# Fitting a minibinder to an arginine-rich surface

Arginine makes a demanding partner. Its tip is positively charged and donates hydrogen bonds, while its stem can pack against nonpolar groups. The target here, a GIY-YIG domain-containing protein from Deinococci, scatters arginines around a stretch of β-strand bearing aromatic side chains. A binder has to accommodate both kinds of chemistry.

Target sequence: MPLLARWRPLRTLPARRGREALPGVYELADEGKRLIYIGQSTRDAPNRIRQHLESSKCMKEHIRFWRYTYSRIPKAEEASEIEKYRYKHGDLPRFNRIKPTRRDGQSRYLERTTEQ

Starting 69-residue minibinder: SEEDEDERDLLAEQFSQAAQAFRKAESESEKKEILRYMRKVLRRMKRNPALRSLYERSKKEYDEFERSQ

Computed backbone of the complex, before any changes:
Amino acid sequence: MPLLARWRPLRTLPARRGREALPGVYELADEGKRLIYIGQSTRDAPNRIRQHLESSKCMKEHIRFWRYTYSRIPKAEEASEIEKYRYKHGDLPRFNRIKPTRRDGQSRYLERTTEQ
Amino acid sequence: SEEDEDERDLLAEQFSQAAQAFRKAESESEKKEILRYMRKVLRRMKRNPALRSLYERSKKEYDEFERSQ
């Protein structure tokens, strides 16, 4: 990312405190610090990340690092960051491209092809 | 402690990003929103006495931004 945001381990995720909204764009990475998800929150990005850790079916097992950038316009900046990623890597981040149909048949195929 | 160092690095990064955004902002509305975010970051710094030096430096910079409004 061109902004001053470093990959940080999950233990540094701020405690959930309802009055400290942190709007912005966040990114998640796996154990190898490879980016696996780009998201946004208009309210509280750390809280949104905790929701993924608590409820995502597959992604939570891969999340090891996070980073966050403040944004007044998180939806537009998320879209911009996803497009930058696609331009650089030729595809969406791993968990931005998984579709909720038939348990990810297309997504599994794409993931195997990428690993080759 | 390691937790204090991690929190210090995180909050310093967040404040630095906010300061950069403030300097680039073109509207008064944007600047006010960024100032509100800076206050949230400062509040988190203040809760941890180990971060007093960081808090004081950041508060001084915040006061300068606020006065420029």

Every structure and binding outcome below is a computational prediction, not a measurement. Each mutant is made from, and compared with, the best design so far, called the parent.

## Helix 1 and the target's N-terminal stretch

The first mutation is Q17Y. The binder's Gln17 hydrogen-bonds to the backbone of target Leu4 and packs against Thr69. This mutant is predicted to bind far worse, and has no reliable docked arrangement. A rigid ring probably cannot reproduce the fit of the slender amide.

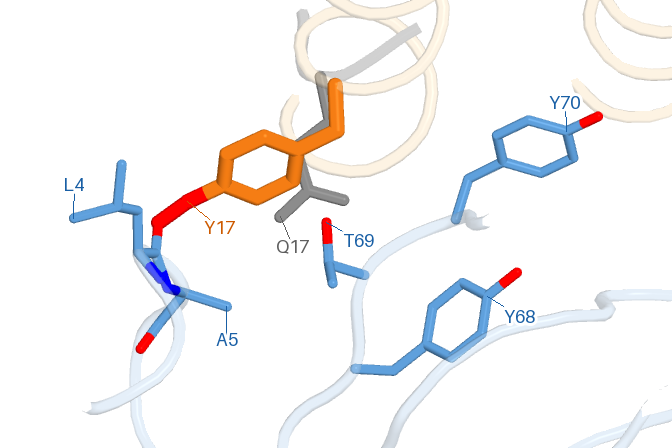
Q17Y near target Leu4, Thr69 and Tyr70, with the old side chain gray, the new one orange and target residues blue. Dashes in these pictures mark polar contacts in a single prediction; the text counts only contacts that most of the models share.

E13V replaces a glutamate that rests on target Ala5, hydrogen-bonds to the Arg6 backbone and forms a salt bridge with Arg8. Predicted binding drops sharply. The placement of the binder becomes uncertain, plausibly because valine can make neither polar interaction.

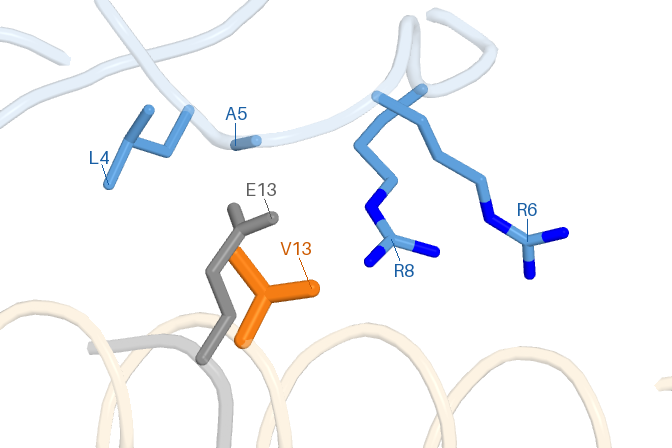
E13V beside target Ala5, Arg6 and Arg8.

E13K puts a long, positive side chain in place of that same Arg8 partner. The modelled consequence is much weaker binding, again without a dependable complex. Length alone seems insufficient, and lysine would bring like charge toward the arginines.

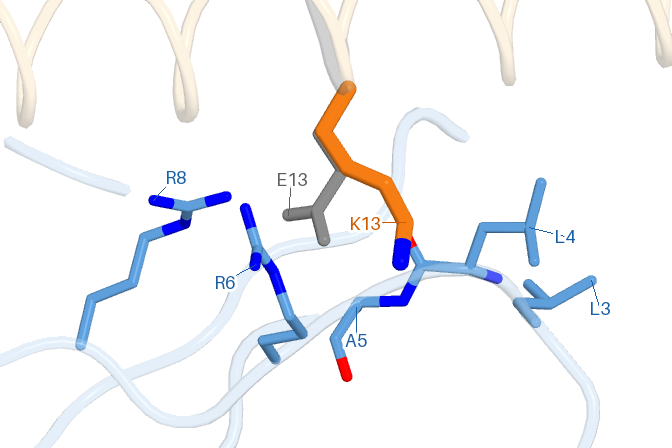
E13K, overlaid on the parent's pose, with target Ala5, Arg6 and Arg8.

With D6R, the binder trades an aspartate that pairs with target Arg11 and leans on Thr12. The interface is expected to be far weaker. No clear binding mode emerges, but turning attraction into repulsion is a likely cause.

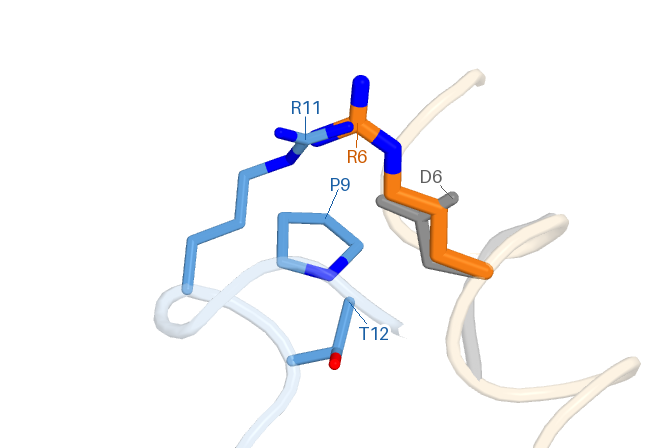
D6R, overlaid on the parent's pose, near target Arg11 and Thr12.

The next mutant combines D9E, E13Y and E33D. Binder Asp9 has a salt bridge to target Arg6 and a backbone hydrogen bond to Arg8. Glu13 meets Ala5, Arg6 and Arg8, while Glu33, on helix 2, pairs with Arg72. Computed binding goes down, and the docking is unresolved. Losing Glu13 is a reasonable suspect, though the mutations cannot be separated.

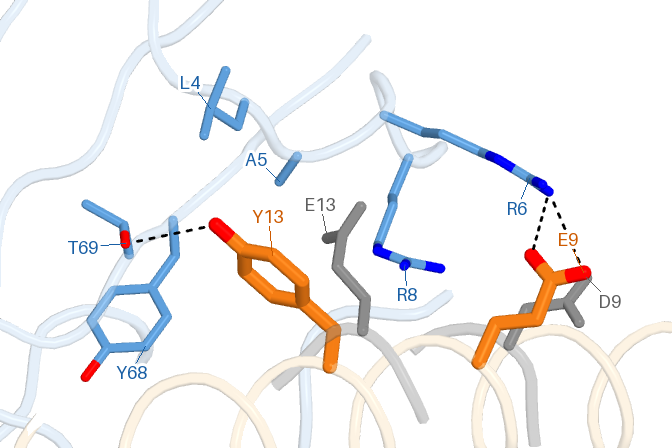
E13Y and D9E near target Ala5, Arg6 and Arg8.

D9Q makes the binder's partner for target Arg6 longer and neutral. Predicted binding worsens greatly, leaving no trustworthy contacts to inspect. The lost charge or the added length could be responsible.

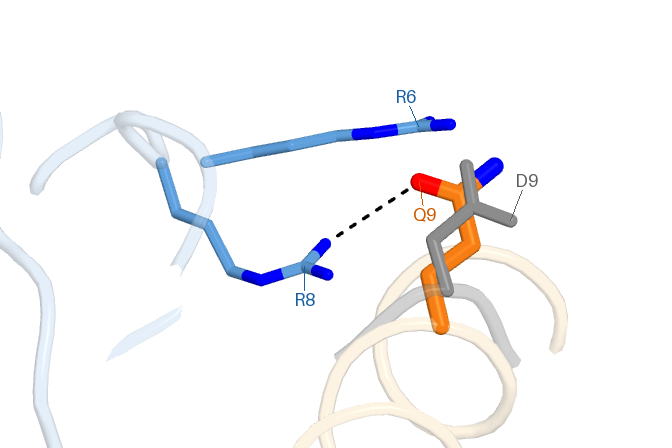
D9Q beside target Arg6 and Arg8.

D6P returns to the aspartate facing target Arg11 and Thr12. This mutant is predicted to bind worse, with its position on the target unsettled. Like arginine, proline forfeits the salt bridge, and it may also distort the helix.

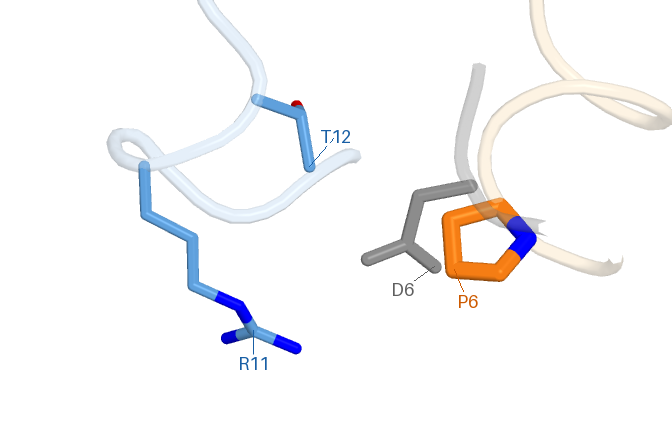
D6P beside target Arg11 and Thr12.

D9S swaps the aspartate at target Arg6 and Arg8 for a small alcohol. Modelled binding moves upward, and the mutant becomes the parent. Ser9 hydrogen-bonds to both arginines and keeps the backbone bond to Arg8. Charge therefore appears dispensable here. Given the glutamine result, the position probably suits a short polar side chain.

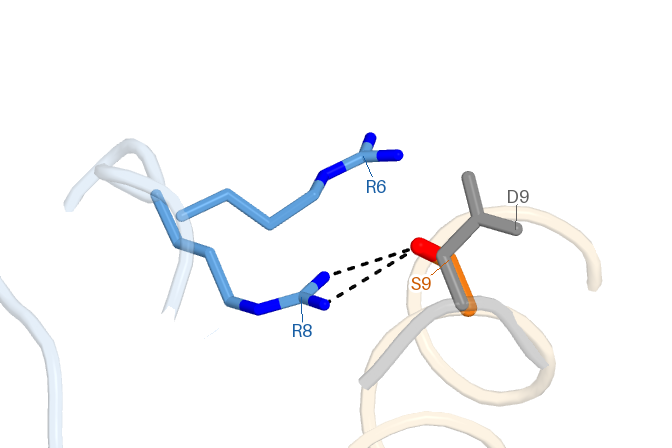
D9S with target Arg6 and Arg8.

## The surface around target Leu22 and Tyr70

Y37P alters a helix 2 tyrosine that packs against target Tyr70. The predicted effect is weaker binding. Pro37 still touches Tyr70, so the contacts alone do not explain it. Proline offers less surface and lacks the backbone NH that a helix needs, and either could matter.

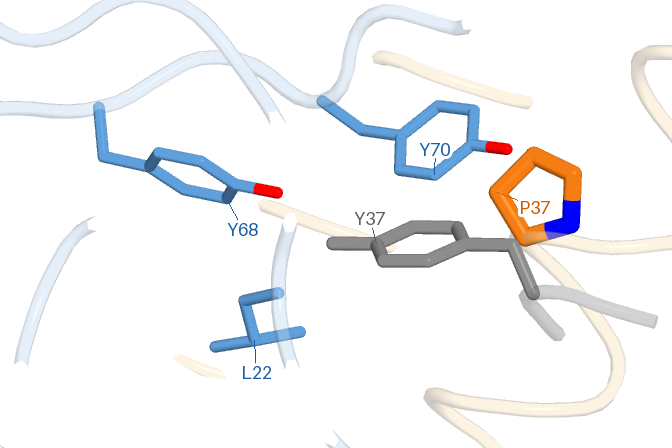
Y37P near target Leu22, Tyr68 and Tyr70.

A18L, Q20R and R44M arrive together. Binder Ala18 and Gln20 have no lasting target contacts, while Arg44 lies against the like-charged target Arg17. The mutant is predicted to bind far better, and all three mutations carry forward.

Leu18 packs on target Leu22 and Tyr70, the binder's Arg20 on target Leu4, and Met44 on target Arg17 and Glu20. Elsewhere, binder Gln14 gains a hydrogen bond to target Arg17, Gln17 packs on Leu4, and Ala21 reaches Tyr70. Added nonpolar packing and relief of repulsion are plausible explanations, but no single mutation can take the credit.

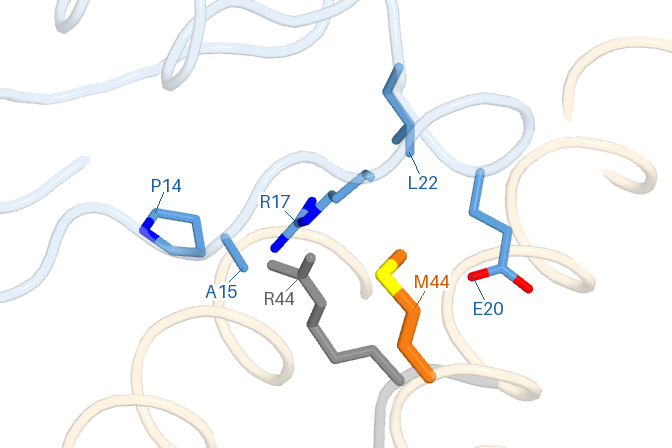
R44M near target Arg17, Glu20 and Leu22.

## The rim and the middle of the interface

E2A removes a glutamate near the binder's N-terminus that pairs with target Arg11. Predicted binding barely shifts, and the parent stays. Ala2 makes no persistent contact, suggesting that this salt bridge, probably exposed to water, contributes little.

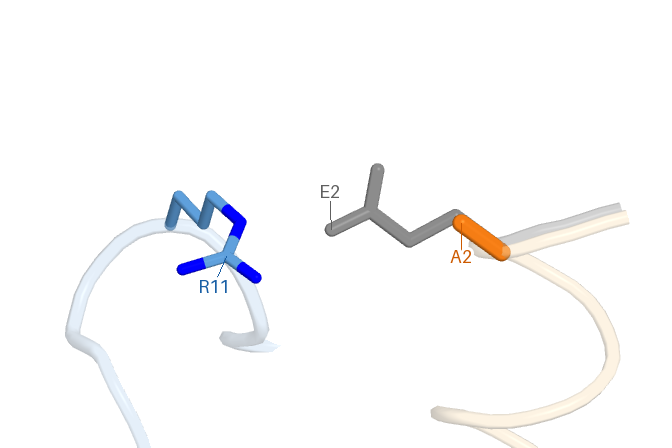
E2A beside target Arg11.

E13Q, Q14R and Y37L span both helices. Binder Glu13 engages target Ala5, Arg6 and Arg8, and Gln14 hydrogen-bonds to target Arg17 and packs on Tyr68. Tyr37 now covers Leu22, Pro23 and Tyr70. Computed binding deteriorates severely, with no convincing complex. The mutant removes an acid, adds a positive charge near an arginine and gives up an aromatic ring, any of which might hurt.

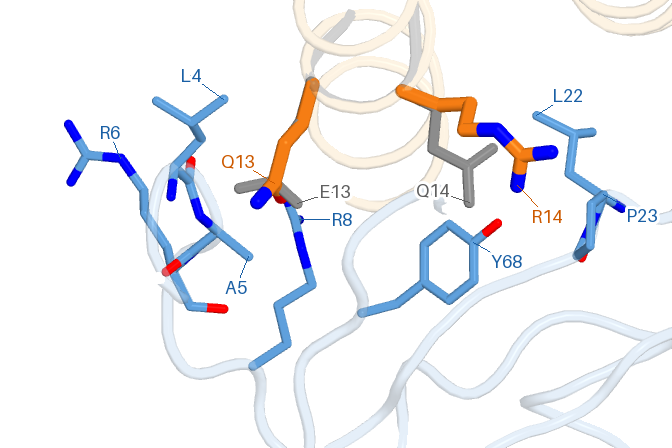
E13Q and Q14R, overlaid on the parent's pose, near target Arg6, Arg8 and Tyr68.

Next come E2Q, R20F and R43H. Binder Glu2 pairs with target Arg11, Arg20 rests on Leu4, and Arg43 forms a salt bridge with target Glu20. The interface is expected to bind about as well as before, so the parent is kept. Gln2 loses steady contact, Phe20 packs on target Met1, and His43 hydrogen-bonds to Glu20. Binder Gln17 no longer packs on Leu4. These positions seem tolerant, although opposing effects could cancel.

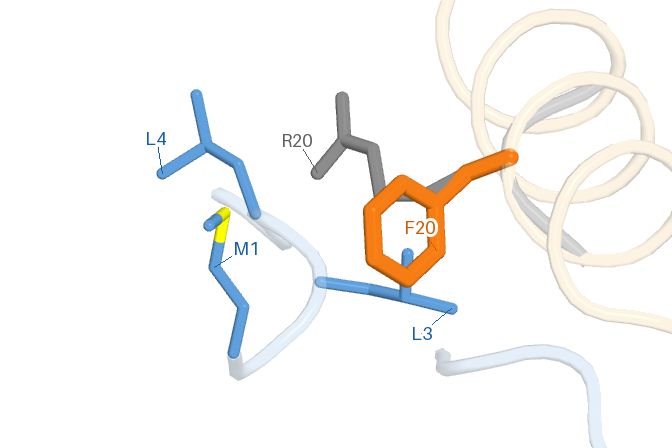
R20F near target Met1, Leu3 and Leu4.

E30R reverses a binder charge that pairs with and packs against target Arg72. Modelled binding stays roughly level, and the mutation is not adopted. Arg30 still packs on Arg72 despite their like charges. Perhaps water screens the repulsion at this edge.

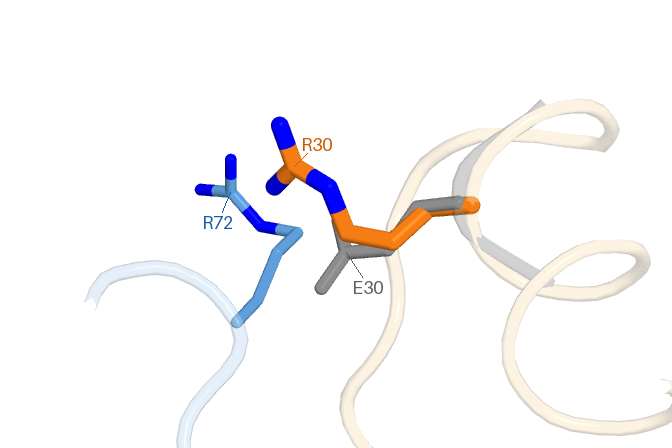
E30R beside target Arg72.

Another mutant carries E2K, E13D and I34M. Binder Glu2 pairs with target Arg11, Glu13 meets Ala5, Arg6 and Arg8, and Ile34 only grazes Tyr70. Predicted binding suffers heavily.

Lys2 lies against the like-charged Arg11, and Met34 packs on Tyr70 and Arg72. Asp13 forms salt bridges with Arg6 and Arg8 but loses the Ala5 packing and the backbone hydrogen bond. Binder Glu33 and Lys40 gain packing on target Arg72 and Leu22, while Gln17 and Ala21 lose theirs on Leu4 and Tyr70. Position 13 may need glutamate's reach as well as its charge, though this mutant does not isolate that effect.

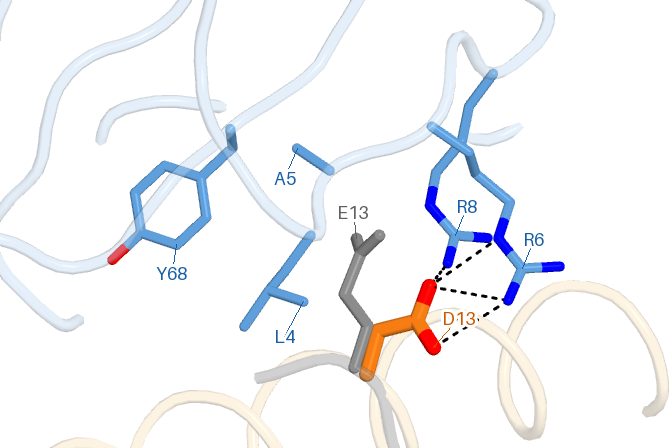
E13D with target Ala5, Arg6 and Arg8.

Q14E turns the binder amide touching target Arg17 and Tyr68 into an acid. The mutant is predicted to bind better and becomes the parent. Glu14 forms a salt bridge with Arg17, hydrogen-bonds to Tyr68, and packs on Tyr68 and Leu22. Binder Glu33 gains packing on Arg72, while Gln17 loses its packing on Leu4. Glutamate probably helps by supplying complementary charge in nearly the same shape.

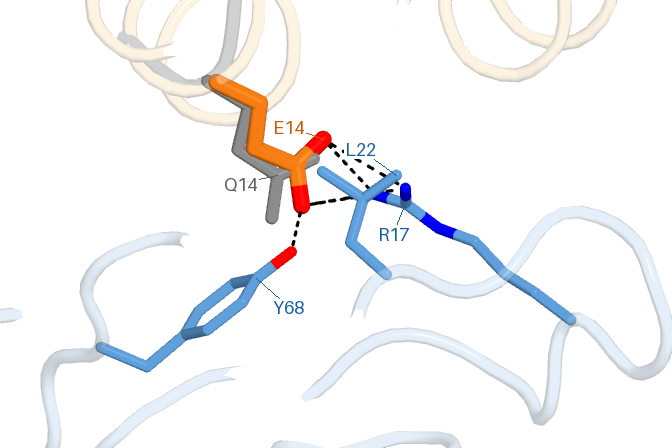
Q14E with target Arg17, Leu22 and Tyr68.

## The whole interface

The best design carries D9S, Q14E, A18L, Q20R and R44M. Its complex is modelled with confidence, and it is predicted to bind far better than the starting design.

Final sequence: SEEDEDERSLLAEEFSQLARAFRKAESESEKKEILRYMRKVLRMMKRNPALRSLYERSKKEYDEFERSQ

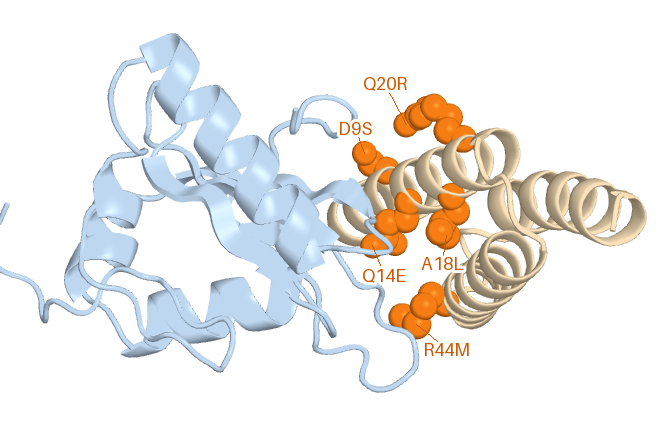
The final complex, with the target pale blue, the binder pale orange and side chains that differ from the start as orange spheres.

The predictions favor carefully placed polar groups along helix 1: aspartate at binder position 6 for target Arg11, glutamate at 13 for Arg8 and the Arg6 backbone, and glutamate at 14 for Arg17 and Tyr68. Position 9 does best with a small serine, and position 17 with a glutamine that bonds to the target's backbone.

Nonpolar packing completes the modelled interface. Binder Leu10 sits on target Arg8, Pro14 and Trp66, although it is never varied. Leu18 and Tyr37 meet target Tyr70, and Met44 offers a neutral surface to target Arg17. Support for Leu18 and Met44 comes only from a combined mutant. Positions 2 and 30 appear forgiving despite their salt bridges, as, less certainly, do 20 and 43.

The predictions argue against positive charge at positions 6 and 13, a bulky ring at 17, glutamine at 9, and proline at the helical contact positions 6 and 37. Above all, they favor keeping Glu13, since every mutant that replaces it is expected to bind worse.